Biochemist: The target is a type II toxin-antitoxin system VapC family toxin from Puniceicoccales: MGGLRYLLDTSVYSQRLRRKPHPGVVQRWSEAGDASFAISIICEAEVLYGLEKKGTDRLWAEYRGFLQNKLVVLPLDRKVIEIYAKTKAEMQSNGHTVGEFDLLIAVTALANQLTLATLNVRDFSKVPDLQVEDWS

The starting antibody Fv, numbered sequentially along each chain, is: VH: EVQLVESGGGLVQPGGSLRLSCATSGYIPTNYYTHWVRQAPGKGLEWVASIRGDGSSINYNQRFKGRFTISLDKSKRTAYLQMNSLRAEDTAVYYCASGRHGVLHYWGQGTLVTVSS VL: DIQMTQSPSSLSASVGDRVTITCRASQSIQVMGRNLLHWYQQKPGKAPKVLISYADDLESGVPSRFSGSGSGTDFTLTISSLQPEDFATYYCQHSLNFVYTFGQGTKVEIK

A model of the two together, with the target as the first chain:
């Protein structure tokens, strides 16, 4: 595995399916390469839901050709859910909230010592100890 | 209003050193890159180096790596180009430019560096 | 290293002419369907000004007589009807992998 640097959130991961991907993502993805990236199983679930809801034949073909089985997919294992519980409790005691899927993605990055790459850095700013990189 | 102002150009002998400054204002610098681009008299544009406004990324044209160093003082909103071991072929107008996503949107007026023996 | 070659090196044209300038990259500069190729105009004694980003995206405030096309390695800048203010030198530039290489330039002169 020795080359993982980033966990991609859904905003970054889904850019590979767009006809005109965000230029910040293009620049950083091309530099780091696929071997540097992982996603959470939650991130893949969000993309699959989008494809089931509104996916065209082109989008399904692009998913199968460029995304499916191309990146490491990290599970919600015991270490991740233990960090989730501690992080959620700490955030709530400090009056902070974040969406449940975003929190699960964030703690997957924490548990695996990865930097979270996102277009929505504000959504993750309150997560303790999380390394976040703004790819916008 | 976006402004980039270069300074520090001048006449220097071969083998000498010079530090250029690029003072920036009128935009939030965090996600922007500041670039140094030079143009020798009668010649084309040549990219030298770039630095991200938060200091997290530095990139060099390999032709200048080791002789030229780009740096940033965030508190002064100023980027620098330290040029060492200067040669006659380094004579050029040095522009600073700023932009995102690989595009150089904003440019200064340039500062002339003359390296003469 | 990716080399950027413009053609022609110079040309003479009259006001109203259609002008085309080509830029060739030594290897593909297309990533994720985006062409990392940008066009600049430079007038004598002035700093360059960006005209077109990502091969075909016209920058704000740039006249619609300018357009860009191409993909992969071969790109074209077109001026549909040359105006007096368009006599300048034009540069292409790629931005692949945080390297910012310019072509050698194309000088457009009045005939």
């Amino acid at each position: 595995m020795g080359g993982l640097r980033y966990l991609l959130d859904t905003s970054v991961y889904s850019q590979r399916l767009r006809r005109k991907p965000h230029p910040g993502v293009v620049q950083r993805w091309s530099e780091a390469g696929d071997a540097s990236f992982a996603i959470s199983i939650i991130c893949e679930a969000e993309v699959l839901y989008g494809l089931e809801k509104k996916g065209t034949d082109r989008l399904w073909a692009e998913y199968r050709g460029f995304l499916q089985n191309k990146l490491v997919v990290l599970p919600l294992d015991r270490k991740v859910i233990e960090i989730y519980a501690k992080t959620k409790a700490e955030m709530q005691s400090n009056g902070h909230t974040v969406g449940e899927f975003d929190l699960l993605i964030a703690v997957t990055a924490l548990a695996n010592q990865l930097t979270l790459a996102t277009l929505n850095v504000r959504d993750f700013s309150k997560v303790p100890d999380l390394q976040v990189e703004d790819w916008s | 209003e976006v402004q980039l102002v270069e300074s520090g150009g001048g006449l220097v002998q071969p083998g000498g050193s010079l530090r250029l400054s690029c003072a920036t204002s009128g935009y939030i610098p965090t996600n922007y890159y500041t670039h140094w681009v030079r143009q020798a008299p009668g010649k084309g544009l040549e990219w030298v180096a770039s630095i991200r406004g938060d200091g997290s990324s530095i990139n060099y044209n390999q032709r200048f790596k080791g002789r030229f160093t780009i740096s940033l003082d965030k508190s002064k909103r100023t980027a620098y180009l330290q040029m060492n071991s200067l040669r006659a072929e380094d004579t050029a107008v040095y522009y600073c430019a700023s932009g995102r996503h690989g595009v150089l949107h904003y440019w200064g007026q340039g500062t002339l560096v003359t390296v003469s023996s | 290293d990716i080399q950027m070659t413009q053609s022609p090196s110079s040309l003479s044209a009259s006001v109203g002419d259609r002008v085309t300038i080509t830029c060739r990259a030594s290897q593909s500069i297309q990533v994720m369907g985006r062409n990392l190729l940008h066009w600049y105009q430079q007038k004598p004694g002035k700093a360059p000004k960006v005209l077109i980003s990502y091969a075909d995206d016209l920058e704000s405030g740039v006249p619609s007589r300018f357009s860009g096309s191409g993909s992969g390695t071969d790109f074209t800048l077109t001026i549909s009807s040359l105006q007096p203010e368009d006599f300048a030198t034009y540069y292409c530039q790629h931005s692949l992998n945080f390297v910012y290489t310019f072509g050698q330039g194309t000088k457009v002169e009045i005939k």

Structural biologist: The structures and binding effects are all computed estimates, untested by experiment.

Biochemist: Following light Asp56His and Asn97Leu, how does the binder compare with the starting design?

Structural biologist: It is predicted to bind far worse, with no reliable pose. Light Asp56 only grazes the target's Lys20, and light Asn97 its Ser30 and Glu31. Losing a negative charge near lysine may hurt, but such faint contacts explain little.

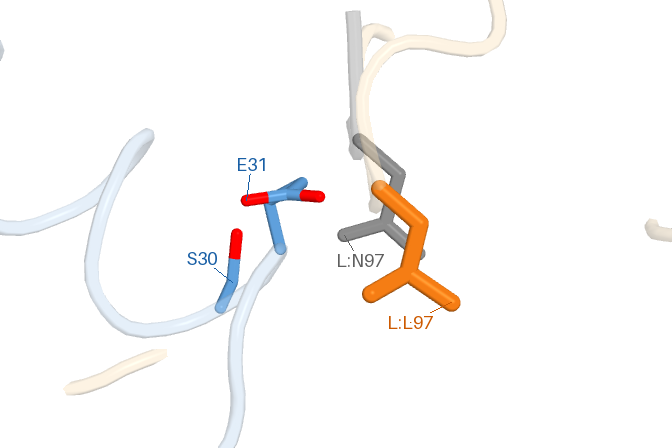
Light Asn97Leu near target Ser30 and Glu31, with the old side chain gray, the new one orange and target residues blue. Dashes in these pictures mark polar contacts in a single prediction; the discussion ignores those that don't recur across predictions.

Biochemist: Would heavy His101Asn with light Met32Phe make a stronger or weaker candidate?

Structural biologist: Much weaker, it seems, as the model cannot place the binder. Heavy His101 rests against the target's Pro23, Gly24 and Ser136, and light Met32 against its Arg16, Pro21, Val26 and Trp29. Asparagine may cover too little surface, or phenylalanine's rigid ring may fit poorly.

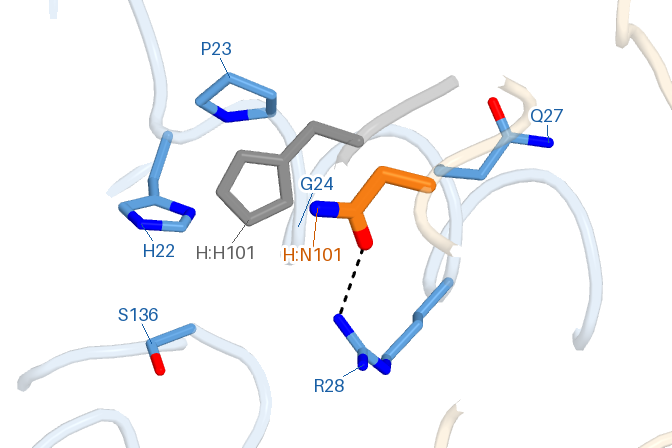
Heavy His101Asn near target Pro23, Gly24 and Ser136.

Biochemist: Which direction does binding move with light Val31Met and Gly33Asp?

Structural biologist: Sharply downward in the prediction, leaving no trustworthy pose. Light Val31 lies against the target's Val26 and Ser30, while light Gly33 has no lasting contact. Replacing glycine could strain this CDR-L1 loop, though the longer methionine might also be responsible.

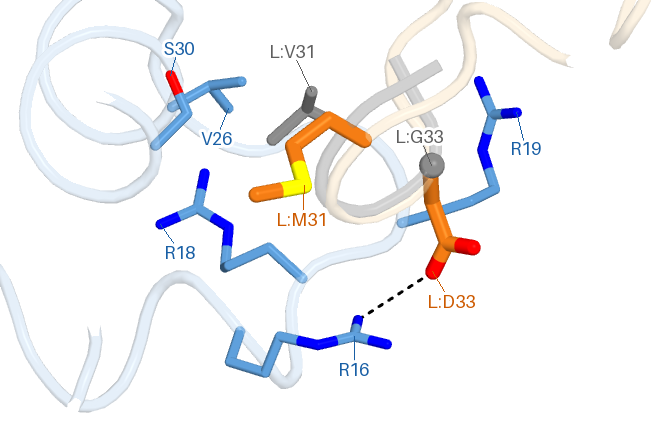
Light Val31Met and Gly33Asp near target Arg16, Val26 and Ser30.

Biochemist: Is the binder worse after heavy His101Met and light Arg34Tyr?

Structural biologist: Yes, predicted binding is far worse, and the pose is uncertain. Light Arg34 lies along the target's Lys20, Pro21 and Val26 and hydrogen-bonds to the Pro21 backbone. Tyrosine probably cannot reproduce that arrangement, and the histidine ring goes too.

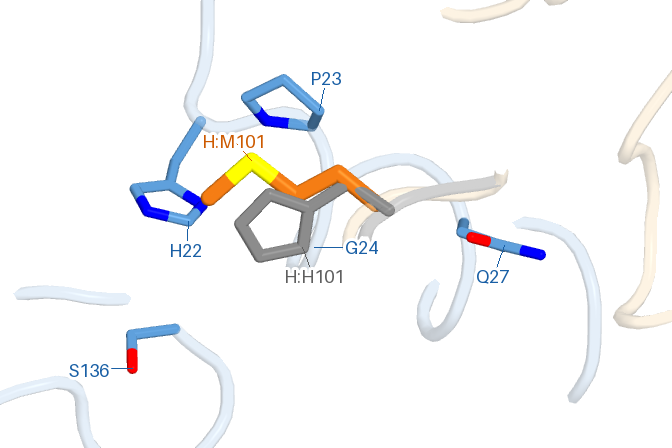
Heavy His101Met near target Pro23, Gly24 and Ser136.

Biochemist: What's the likely effect of light Met32Val and Arg34Asp?

Structural biologist: Likely a large loss in binding, with no settled pose. Both new side chains are shorter. Aspartate might seem suited to the target's Lys20, but it cannot donate arginine's hydrogen bond, and valine may not reach the target's Trp29.

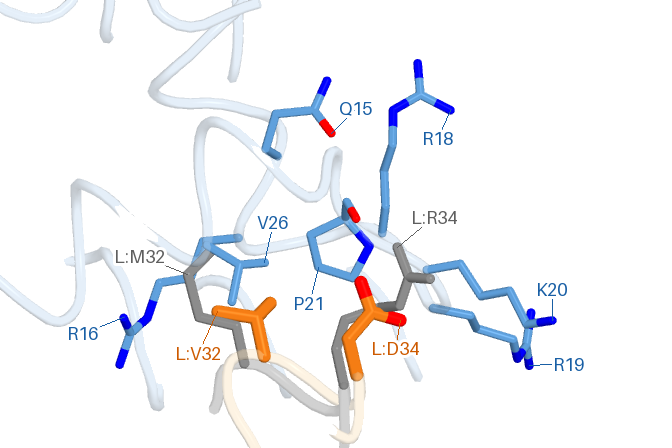
Light Arg34Asp and Met32Val, laid onto the earlier pose, near target Arg16, Lys20, Pro21 and Val26.

Biochemist: How does binding compare following heavy Tyr33His and light Ser95Val?

Structural biologist: It is predicted to be far worse, without a dependable pose. Heavy Tyr33 has no consistent target contact, and light Ser95 merely brushes the target's Gln27, so the contacts leave this unexplained.

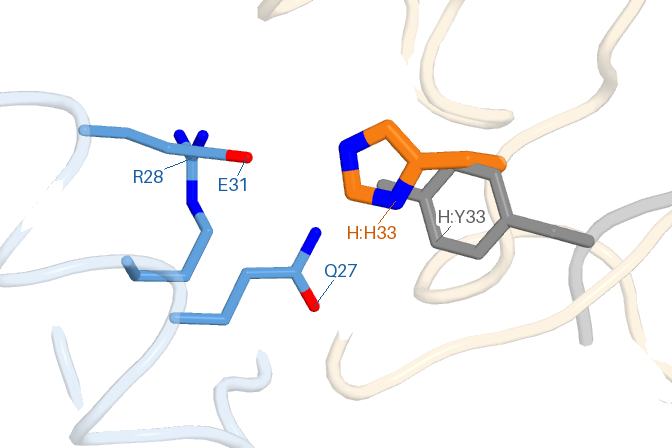
Heavy Tyr33His near target Gln27, Arg28 and Glu31.

Biochemist: Would light Val31Ile with Asp57Glu be stronger or weaker?

Structural biologist: Neither; it seems equivalent in the model, so the starting design stays. Isoleucine keeps valine's packing against the target's Val26 and Ser30, and glutamate keeps aspartate's salt bridge to its Lys20. Each preserves the chemistry while adding a carbon.

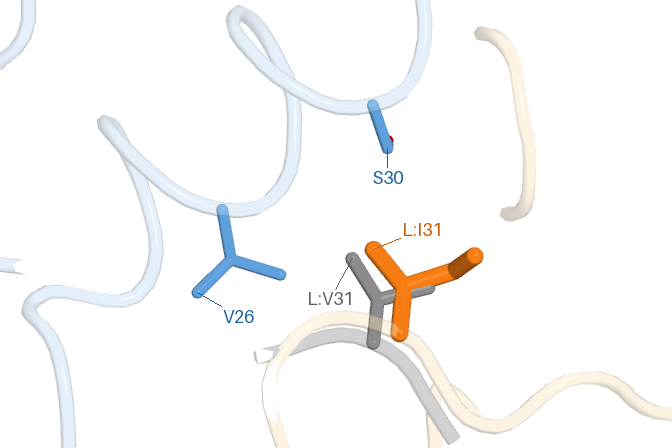
Light Val31Ile beside target Val26 and Ser30.

Biochemist: Where does binding move in a step combining heavy Tyr33Leu and light Asp57Glu?

Structural biologist: Upward, by prediction, making this the best design so far. The bridge to the target's Lys20 persists, and leucine, like tyrosine, makes no stable contact. Heavy Asn31 trades a hydrogen bond to the target's Asp134 for one to its Ser136 backbone. Leucine may act indirectly, but it is never tested alone.

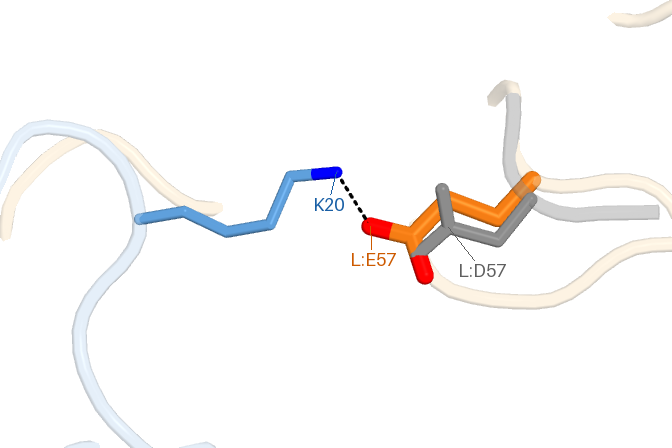
Light Asp57Glu beside target Lys20.

Biochemist: Do heavy Arg52Thr and Gly102Lys with light Glu57Phe give a worse binder than that one?

Structural biologist: Yes, far worse in the prediction, with no credible pose. Threonine relieves a like-charge approach to the target's Arg28, but gives up arginine's hydrogen bond to its Asp134 backbone. Phenylalanine cannot form the Lys20 salt bridge, and lysine adds bulk and charge where glycine skims the target's Gln27. Any could contribute.

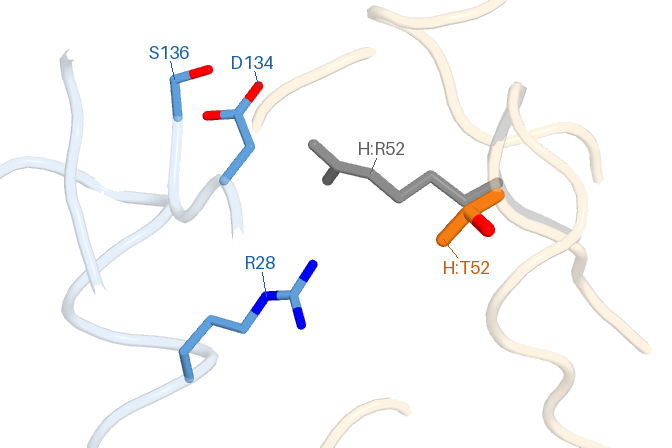
Heavy Arg52Thr, laid onto the earlier pose, near target Arg28, Asp134 and Ser136.

Biochemist: What should we expect from light Arg34Gly, Tyr54Phe and Asn97Val?

Structural biologist: Likely a large loss, with the pose unresolved. Glycine removes arginine's packing and its bond to the target's Pro21. Valine cannot make the hydrogen bond light Asn97 now forms with the target's Ser30. Phenylalanine retains the ring that meets the target's Pro23, but drops the hydroxyl.

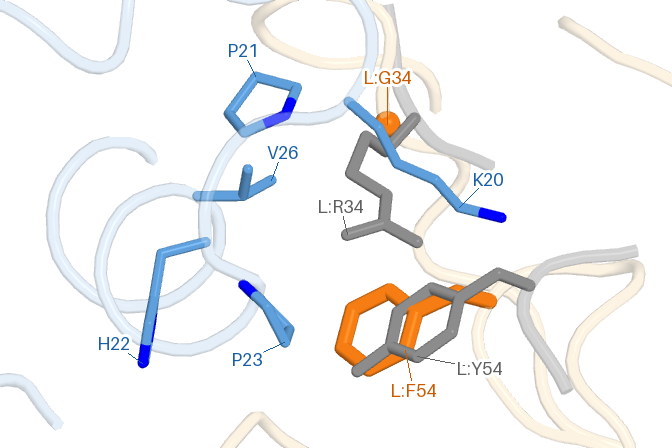
Light Arg34Gly and Tyr54Phe near target Lys20, Pro21 and Pro23.

Biochemist: Following light Arg34Asn and Phe98Tyr, how does the binder compare with the best design so far?

Structural biologist: It is predicted to bind far worse and finds no convincing pose. Tyrosine adds a hydroxyl where light Phe98 meets the target's Gln27, Arg28 and Glu31. Asparagine lacks arginine's reach, which I suspect matters more than arginine's unfavorable charge beside the target's Lys20.

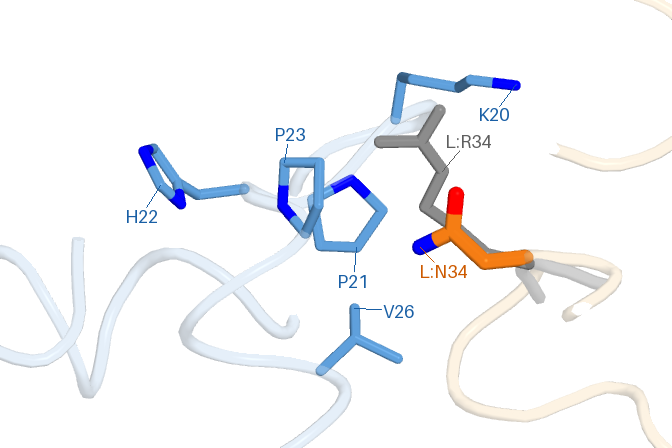
Light Arg34Asn near target Lys20, Pro21 and Val26.

Biochemist: Would light Glu57Asp with Phe98Met be a stronger or weaker candidate?

Structural biologist: Stronger, the predictions suggest, and both replacements carry forward. The restored aspartate still pairs with the target's Lys20, while methionine keeps only the Glu31 contact. Light Tyr54 and Ser95 gain hydrogen bonds to the target's Gln27, and heavy Arg52 meets its Glu133. Light Tyr100 loses its bond to Gln27, and heavy Asn31 its bond to Ser136. A flexible methionine may let the interface resettle, though its effect isn't isolated.

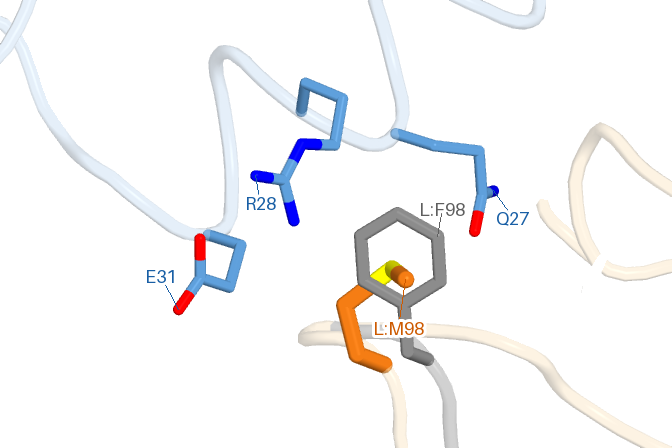
Light Phe98Met near target Gln27, Arg28 and Glu31.

Biochemist: Which way does binding go with heavy His101Leu and light Asn97His?

Structural biologist: Steeply downward, as modeled, with no clear pose. Heavy His101 now touches the target's His22, Pro23, Gly24 and Ser136, hydrogen-bonding to the Ser136 backbone, which leucine's side chain cannot do. Light Asn97 is only marginally in contact here, but its replacement may also count.

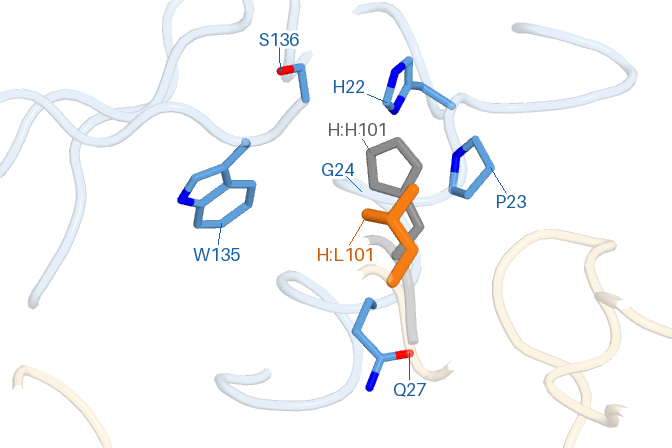
Heavy His101Leu near target His22, Pro23, Gly24 and Ser136.

Biochemist: Is the binder worse after heavy Arg100Lys and His101Gly?

Structural biologist: Yes, it is predicted to bind worse, so neither is kept. Lysine preserves arginine's contact with the target's Ser136, but glycine only skims its Pro23 and Gln27. Light Tyr54 also loses its bond to Gln27. The missing histidine ring is the likelier cause.

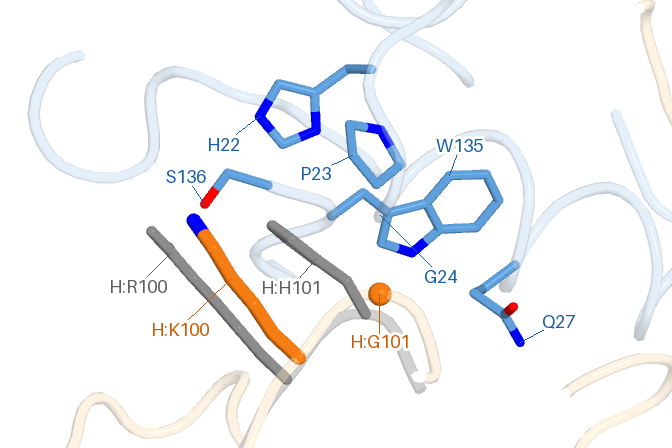
Heavy His101Gly and Arg100Lys near target Pro23, Gln27 and Ser136.

Biochemist: What's the likely effect of heavy Gly102Leu with light Val31Leu and Met32Ile?

Structural biologist: Likely a gain, and all three are kept. Heavy Leu102 packs against the target's Gln27, which glycine hardly reached. Light Ile32 adds the target's Val25 to methionine's contacts, while light Leu31 keeps Ser30 but leaves Val26.

The pose shifts. Heavy Arg52 leaves the target's Glu133 and Asp134 to form a salt bridge with its Glu31. Heavy Asn31 and His101 gain backbone hydrogen bonds to Gln27, and the histidine loses its Ser136 bond. Fuller packing on the helix plausibly helps, but no single replacement can take the credit.

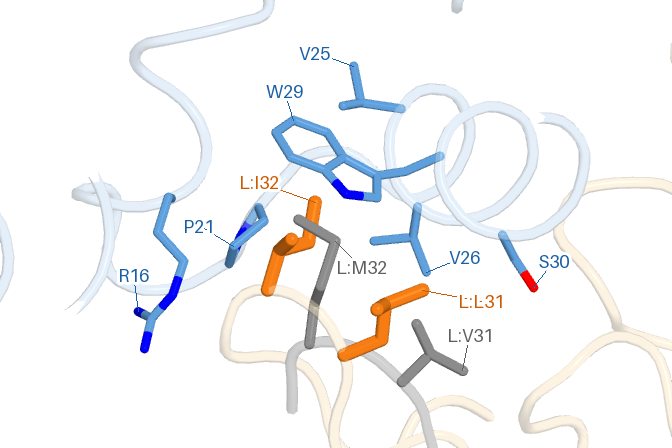
Light Met32Ile and Val31Leu near target Val25, Val26, Trp29 and Ser30.

Biochemist: Which design is best overall?

Structural biologist: That one, with a confidently modeled interface and far better predicted binding than the start. It carries heavy Tyr33Leu and Gly102Leu, and light Val31Leu, Met32Ile and Phe98Met: VH: EVQLVESGGGLVQPGGSLRLSCATSGYIPTNYLTHWVRQAPGKGLEWVASIRGDGSSINYNQRFKGRFTISLDKSKRTAYLQMNSLRAEDTAVYYCASGRHLVLHYWGQGTLVTVSS VL: DIQMTQSPSSLSASVGDRVTITCRASQSIQLIGRNLLHWYQQKPGKAPKVLISYADDLESGVPSRFSGSGSGTDFTLTISSLQPEDFATYYCQHSLNMVYTFGQGTKVEIK

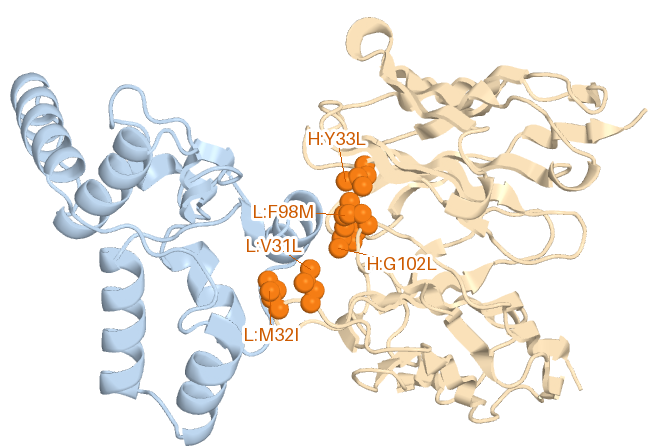
The final complex, with the target pale blue, the binder pale orange and side chains differing from the start as orange spheres.

Biochemist: What does this target want from a binder?

Structural biologist: The predictions favor gripping its helix from Pro23 to Glu31 and the loop just before it. That means aliphatic side chains: light Ile32 against the target's Val25, Val26 and Trp29, light Leu31 and Met98 by its Ser30, and heavy Leu102 on its Gln27. Heavy His101 and light Tyr54 supply rings against Pro23, and light Arg34 reaches the Pro21 backbone. Acidic residues at light 56 and 57 pair with the target's Lys20, and heavy Arg52 with its Glu31.

They disfavor replacing light Arg34 or heavy His101, removing the acids near Lys20, or changing light Asn97. Every such variant fares worse, though always alongside other replacements, so each individual warning is an inference.